Researcher: The target is a nuclease from Cyanobacteriota, with this sequence: MTESIATQLKQASKGLLFLSESDAPFEVISWQTQEQLTPTKLLELTEHPPDAPVELRTVDEFFAIATQEEDWHDEDERETVKRFQNLVSVLKQNLSQLQVYRVGSTDIDAYIVGVTPSGNWMGLSTQLVET

The starting minibinder is: SEQAIRDFREKFRERLPRLQARLEEYRREQAGRLSEEEIDAYIERVKRYFAALVREDYRQLQAALAAQ

Predicted structure:
């Protein structure tokens, strides 16, 4: 028996911070819509201005560095890499059509979203700062 | 404590040369397969991530010192 997708995502991301020029936790998002996502629809759902810049990434691109083991990592950082690898696995095992929307230019809201078996959009959000 | 400060400094001293060596290796491995622009972009992303890890280590040091 499996826990709900939302519970699995919450457990997999608990205590993780997405590191950029800031650090930010992940929040679970669940949208009760089955419409195909577009940048326009995403901006509506997230209450951004309709002309906000939007860039797309794959999940692998978005998490590339966080999931890469390096010889210079300490033990805690290696464990964090394993946790990010698990988070990506949980996303891929539970959600189809995974997409990452980045909204903004310096202060970026990132939405890692996909389609549940029920057809609804669900995933994670976090924040980044890139200058 | 003085020990926490020393541990922070030593960790940084050990990590920086390894990061630099890994980035030089990456450039050699990708030469001719990726453009210089693509290689530079990846290297910059890794450097920013390393800086974020160092900032997190520093925050943990501050918390440890405050708990004494």
């Amino acid at each position: 028996m499996t826990e709900s997708i939302a519970t699995q995502l919450k457990q997999a991301s608990k205590g993780l911070l997405f590191l950029s020029e800031s650090d930010a936790p992940f929040e679970v998002i669940s949208w009760q819509t089955q419409e195909q996502l577009t940048p326009t629809k995403l901006l509506e759902l997230t209450e951004h201005p309709p002309d906000a810049p939007v860039e797309l990434r794959t999940v692998d691109e978005f998490f590339a560095i966080a999931t890469q083991e390096e010889d210079w990592h300490d033990e805690d950082e290696r464990e964090t890499v394993k946790r990010f690898q698990n988070l990506v696995s949980v996303l891929k095992q539970n959600l189809s059509q995974l997409q990452v929307y980045r909204v903004g230019s310096t202060d970026i809201d990132a939405y890692i979203v996909g389609v549940t078996p029920s057809g609804n959009w669900m995933g994670l959000s976090t924040q980044l700062v890139e200058t | 404590s003085e020990q926490a400060i020393r541990d922070f400094r030593e960790k940084f001293r050990e990590r920086l040369p390894r990061l630099q060596a890994r980035l030089e290796e990456y450039r050699r491995e990708q030469a001719g397969r990726l453009s210089e622009e693509e290689i530079d972009a990846y290297i910059e992303r890794v450097k920013r991530y390393f800086a974020a890890l160092v900032r997190e280590d520093y925050r943990q040091l501050q918390a440890a010192l405050a708990a004494q």

Modeller: The structures and binding effects discussed here may be plausible, but all are predicted, not measured.

Researcher: What does the first trial, K11Y/Y49F, do to the binder?

Modeller: The predicted effect is strongly negative, so the starting design remains the incumbent. Binder K11, on helix 1, forms salt bridges with target D74 and E77, while Y49, on helix 2, rests against target L19, I65 and A66. The mutations remove a positive charge and position 49's hydroxyl, but the variant cannot be placed reliably, and neither loss is isolated.

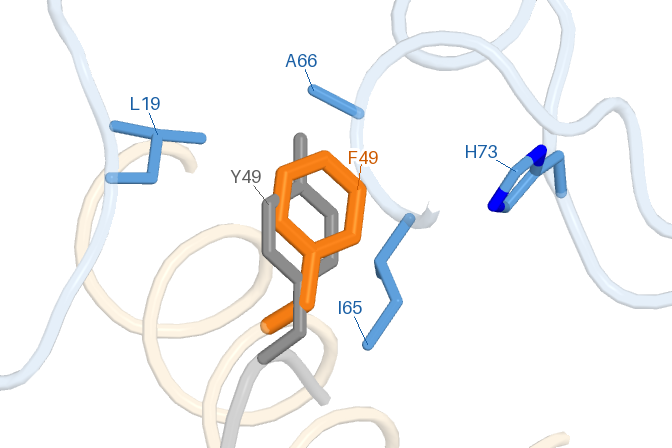
Binder Y49F, with the old side chain in gray, the new one in orange, and target L19, I65, A66 and H73 in blue. In every panel, a dashed line is a polar contact in that particular model; the discussion ignores those that don't recur across predictions.

Researcher: What about L19M, on the binder's first helix?

Modeller: Its predicted effect is positive, and it becomes the incumbent. Both leucine and methionine lie against target W72. The more flexible methionine may fit the indole ring better, though the contacts don't explain the gain: elsewhere, binder V46 leaves target I65, and binder R48 loses its hydrogen bond to the backbone of target T131.

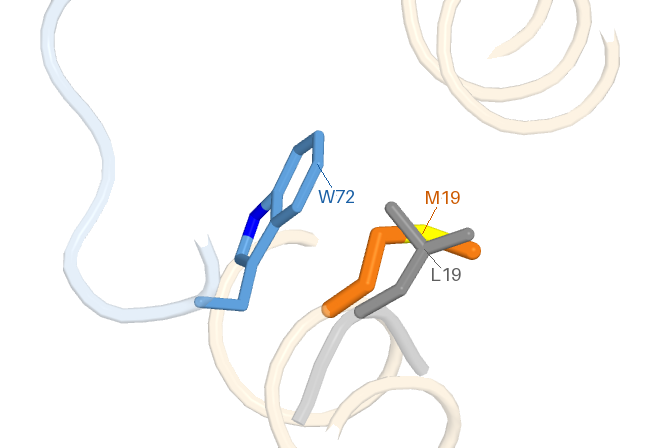
Binder L19M beside target W72.

Researcher: And Y49I/F50I, on helix 2?

Modeller: That has a large negative predicted effect. In the incumbent, Y49 covers target L19 and I65, and F50 meets target W72. Isoleucine is hydrophobic too, but probably cannot replace these broad rings. The variant has no dependable pose in which to check that.

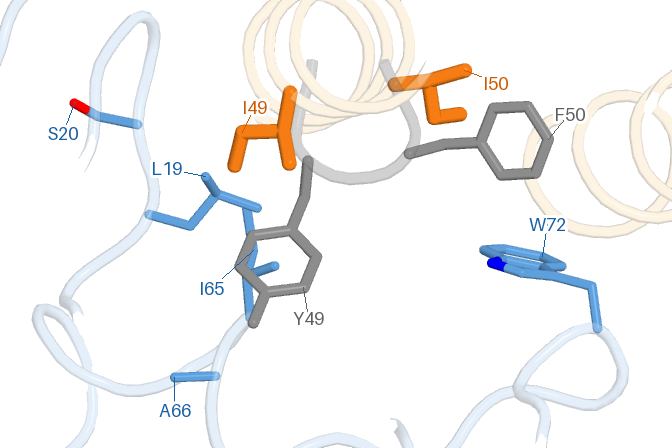
Binder Y49I/F50I with target L19, S20, I65, A66 and W72.

Researcher: How does M19F/E56R fare?

Modeller: The predicted effect is positive, and both mutations carry forward. Binder F19 keeps the contact with target W72, now through an aromatic ring. On helix 2, a glutamate close to the likewise negative target D23 becomes an arginine that only grazes it. Binder V46 regains target I65, and binder Y49 adds contact with target W72 and a hydrogen bond to H73. Better packing, less repulsion or both could be responsible.

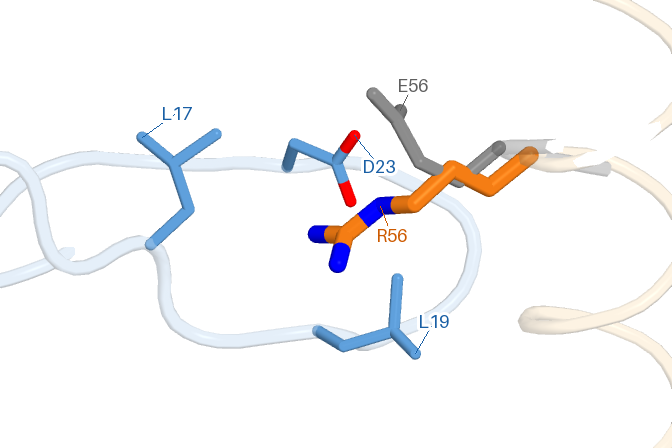
Binder E56R with target L17, L19 and D23.

Researcher: What happens with E44R/L53E?

Modeller: Here the predicted effect is negative. Both sit on helix 2, where position 44 makes no lasting target contact either way. Binder L53 nestles against target L19, W72 and E77; glutamate trades that for a hydrogen bond to target H73, while binder Y49 loses target W72 and H73. Putting a charge in a hydrophobic contact beside an acid seems the likelier cause.

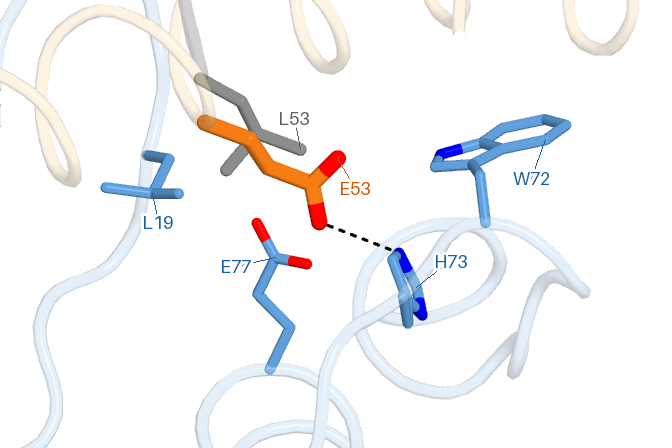
Binder L53E among target L19, W72, H73 and E77.

Researcher: And R45V alone?

Modeller: The predicted effect is strongly negative. From helix 2, binder R45 hydrogen-bonds to the backbone of target E61 and leans on I65. Valine still touches I65, but its side chain cannot donate that bond, which suggests arginine's reach and polar tip matter. Other losses include binder V46's contact with target I65 and binder K11's salt bridge to target E77.

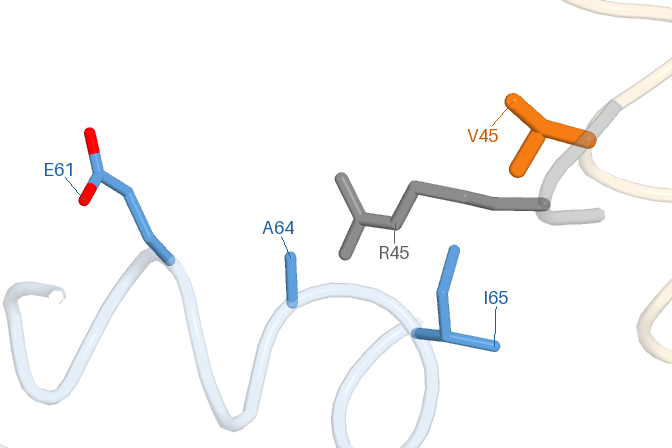
Binder R45V with target E61, A64 and I65.

Researcher: What comes of F19Y/D57N?

Modeller: A positive predicted effect makes this the new incumbent. Binder Y19 still lies against target W72. On helix 2, D57N removes a negative charge near target E77, leaving a neutral amide that hardly reaches it. Binder R56 gains contact with target L19, though binder K11 loses its bridge to target E77. Reduced repulsion is plausible, but the tyrosine may also contribute.

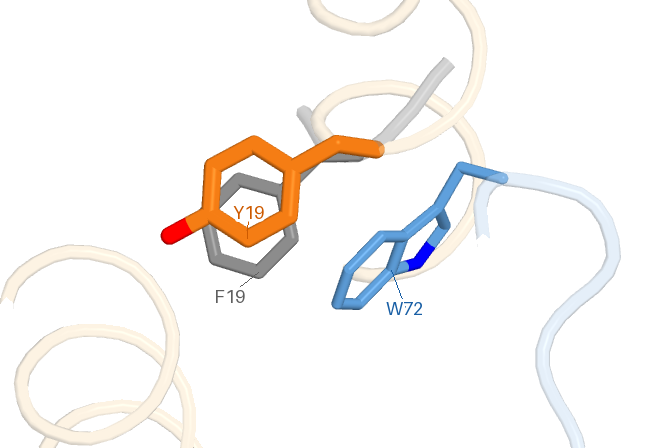
Binder F19Y beside target W72.

Researcher: How about R22V/R59K?

Modeller: The pair's predicted effect is sharply negative. On helix 1, valine preserves R22's contact with target W72 but not its salt bridge to E70. On helix 2, lysine fails to keep R59's bridge to target D23, despite having the same charge. Binder Y49 also loses its bond to target H73. Either missing bridge could matter.

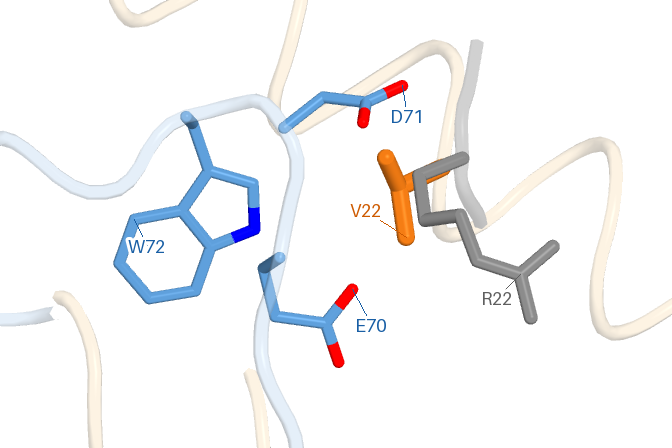
Binder R22V with target E70, D71 and W72.

Researcher: What does Y19D/R45W do?

Modeller: It has a large negative predicted effect, and no reliable bound arrangement emerges. Aspartate replaces the ring against target W72 with a charge near an acidic loop. Tryptophan probably cannot reproduce binder R45's bond to the backbone of target E61. Their shares of the damage are unknown.

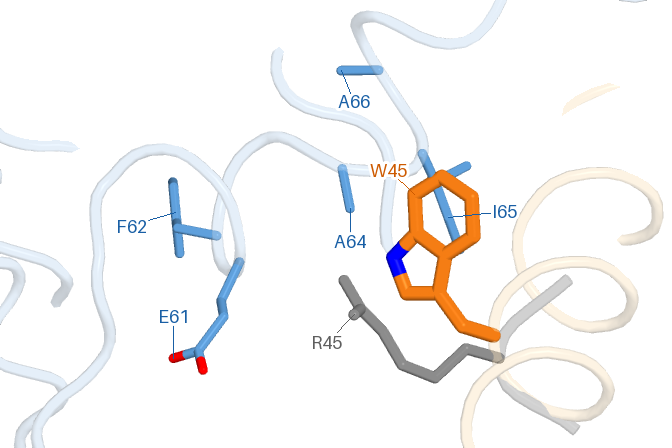
Binder R45W, laid onto the earlier design's pose, with target E61, F62, A64, I65 and A66.

Researcher: And F12W, on helix 1?

Modeller: The predicted effect is roughly neutral, so the incumbent keeps F12. Neither ring engages the target consistently, which may explain why the extra bulk matters little. Binder L53 loses contact with target E77 at no evident cost.

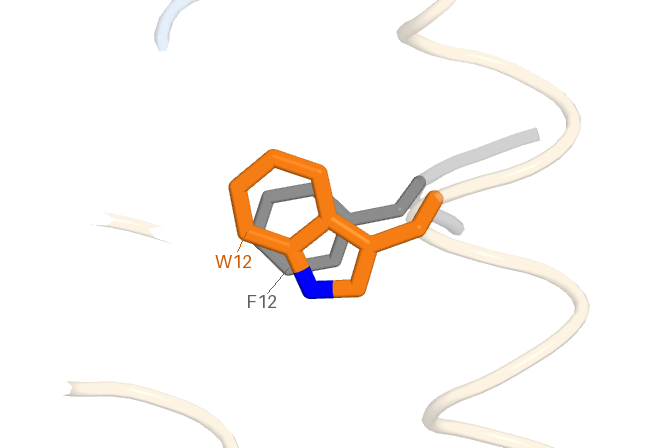
Binder F12W, with no target residue close enough to be drawn.

Researcher: What about R55F/N57G, on helix 2?

Modeller: Its predicted effect is strongly negative. Binder R55 and N57 only brush target E21 and E77, respectively, and their replacements make no persistent contact, which hardly explains so large a drop. Binder Y49 does lose its bond to target H73. Glycine may loosen the helix, and losing arginine may reduce attraction to this acidic surface.

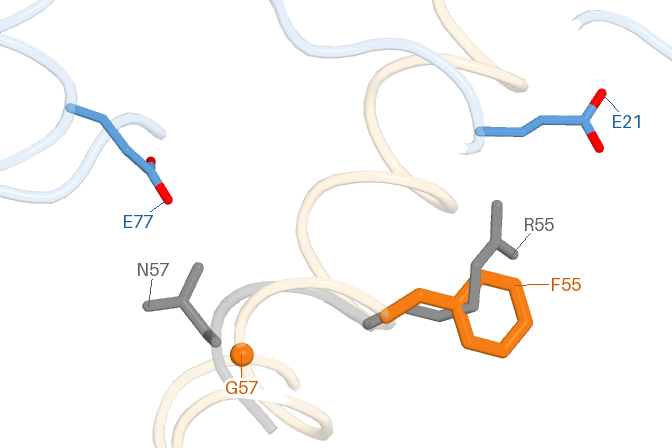
Binder R55F/N57G with target E21 and E77.

Researcher: How does A52M turn out?

Modeller: The predicted effect is negative, and large. Binder A52, on helix 2, sits against target L19. Methionine reaches S20 and E21 as well, and binder R55 gains a salt bridge to target E21. However, binder R22 loses its bridge to target E70, and binder Y42 leaves target I65. Extra bulk may shift the binder, adding local contacts at the expense of distant ones.

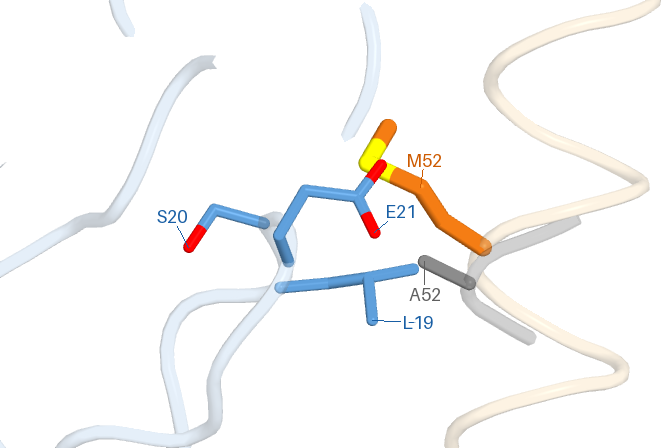
Binder A52M with target L19, S20 and E21.

Researcher: And Y42P/Y49L, on the same helix?

Modeller: This trial has a strongly negative predicted effect. Proline gives up Y42's contact with target I65 and may distort the helix. Leucine touches only target S20, whereas Y49 spans target L19, I65 and W72 and hydrogen-bonds to H73. Binder R45, F50 and A52 also lose their hydrophobic partners, suggesting a broad rearrangement that new contacts with target E21 and E77 don't offset.

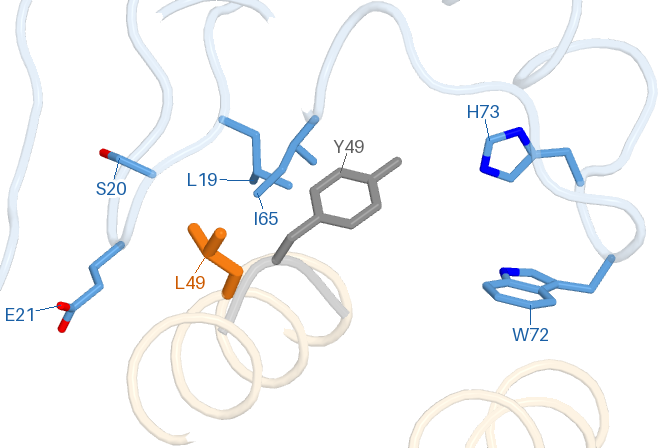
Binder Y49L with target L19, S20, E21, I65, W72 and H73.

Researcher: What follows from R18K/A52I?

Modeller: The predicted effect is heavily negative, with no trustworthy placement on the target. On helix 1, binder R18 pairs with target D71 and lies along W72, which lysine may do less well. Isoleucine could crowd target L19, consistent with the A52M result, but this trial cannot separate the mutations.

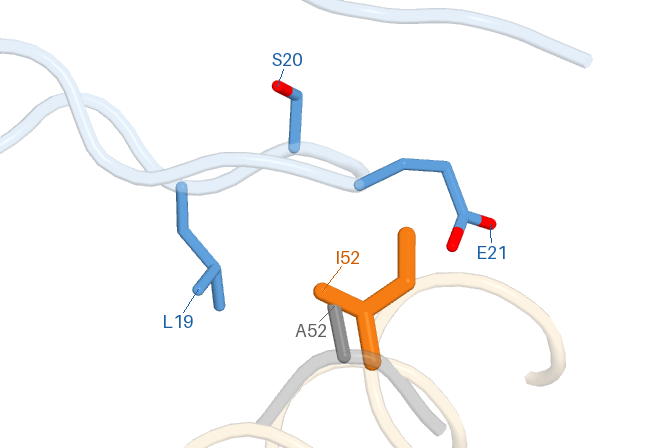
Binder A52I with target L19, S20 and E21.

Researcher: What about R45K/F50M?

Modeller: Together they have a large negative predicted effect. Lysine keeps contact with target I65 but, like valine, lacks the bond to E61's backbone, so charge alone seems insufficient there. Methionine fails to hold F50's contact with target W72. Binder Y49 also loses target W72 and H73, and binder Y42 loses target I65.

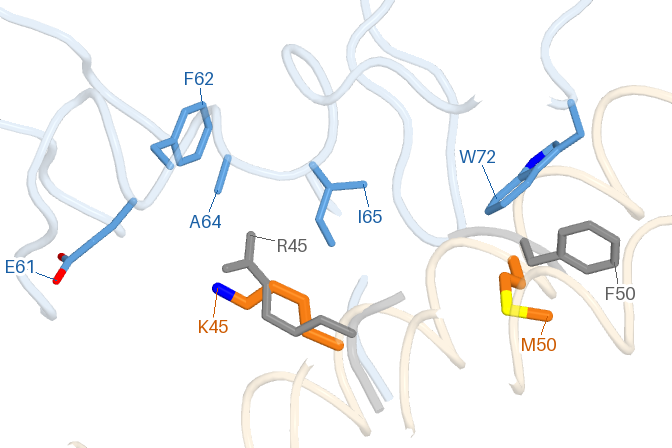
Binder R45K/F50M with target E61, F62, A64, I65 and W72.

Researcher: And R45P/L53F?

Modeller: The predicted effect is strongly negative, and the variant's pose is too uncertain to interpret. Proline removes the side chain that bonds to target E61 and may disrupt helix 2. Phenylalanine may be too bulky where binder L53 fits against target L19 and E77.

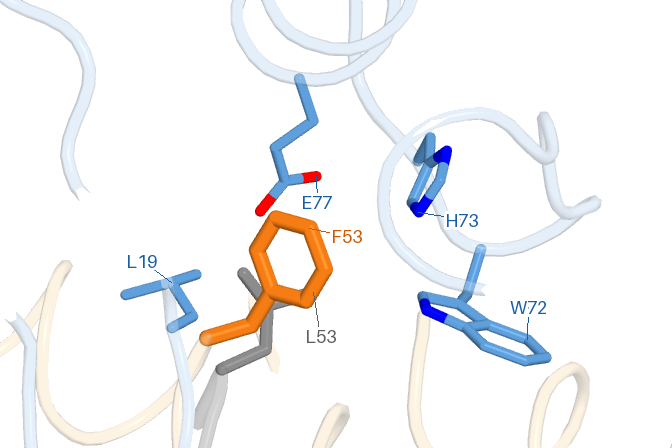
Binder L53F with target L19, W72, H73 and E77.

Researcher: How does R15L/L53D compare?

Modeller: Its predicted effect is negative by a wide margin, leaving no convincing pose. On helix 1, binder R15 forms salt bridges with target D74 and E77, which leucine cannot make. Aspartate at binder position 53 would put an acid beside target L19 and E77, probably the same mismatch as glutamate there.

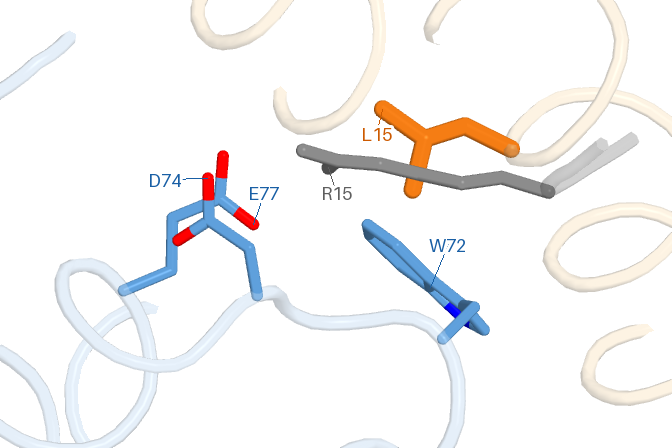
Binder R15L, laid onto the earlier design's pose, with target W72, D74 and E77.

Researcher: What does R18E do?

Modeller: It has a strongly negative predicted effect. Binder R18 forms a salt bridge with target D71 and rests on W72; glutamate scarcely reaches either. This single mutation suggests that the acidic loop favors a long, positive side chain here.

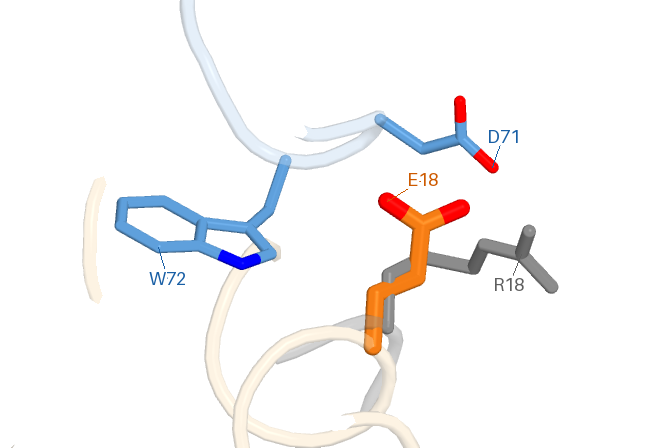
Binder R18E with target D71 and W72.

Researcher: Which design is best overall?

Modeller: The incumbent carrying L19Y/E56R/D57N, whose predicted effect relative to the start is strongly positive. In its confidently modelled interface, binder R56 forms a salt bridge with target D23, hydrogen-bonds to the backbone of target L17 and touches target L19.

Its sequence is: SEQAIRDFREKFRERLPRYQARLEEYRREQAGRLSEEEIDAYIERVKRYFAALVRRNYRQLQAALAAQ

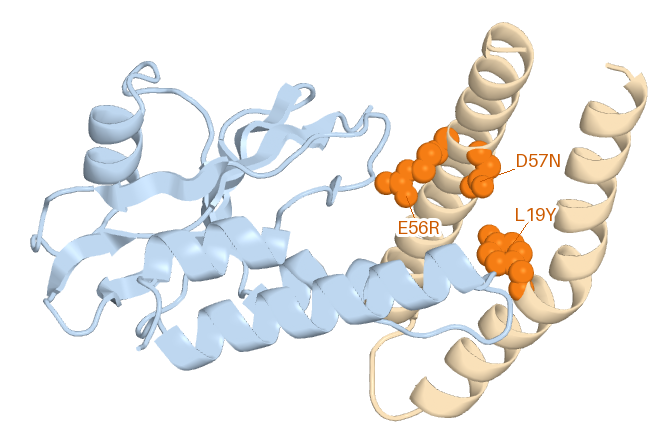
The whole final complex, with the target pale blue, the binder pale orange, and side chains that differ from the start as orange spheres.

Researcher: What does this target want from a binder?

Modeller: The predictions favor a snug hydrophobic center over target L19, I65 and W72. Binder Y49 spans that center and bonds to target H73. Aromatic rings at binder positions 19 and 50 meet target W72, binder Y42 and V46 cover target I65, and a small A52 and nonpolar L53 fit against target L19.

Around it, they favor arginines: binder R15, R18 and R22 facing target D74 and E77, D71, and E70, respectively; R56 and R59 facing target D23; R48 at target E21; and R45 reaching the backbone of target E61.

Single mutations argue most directly against an acid at binder position 18, valine at 45 and bulk at 52. With less certainty, paired mutations argue against acids at 19, 53, 56 or 57, replacing Y49 or F50, and putting proline or glycine into helix 2.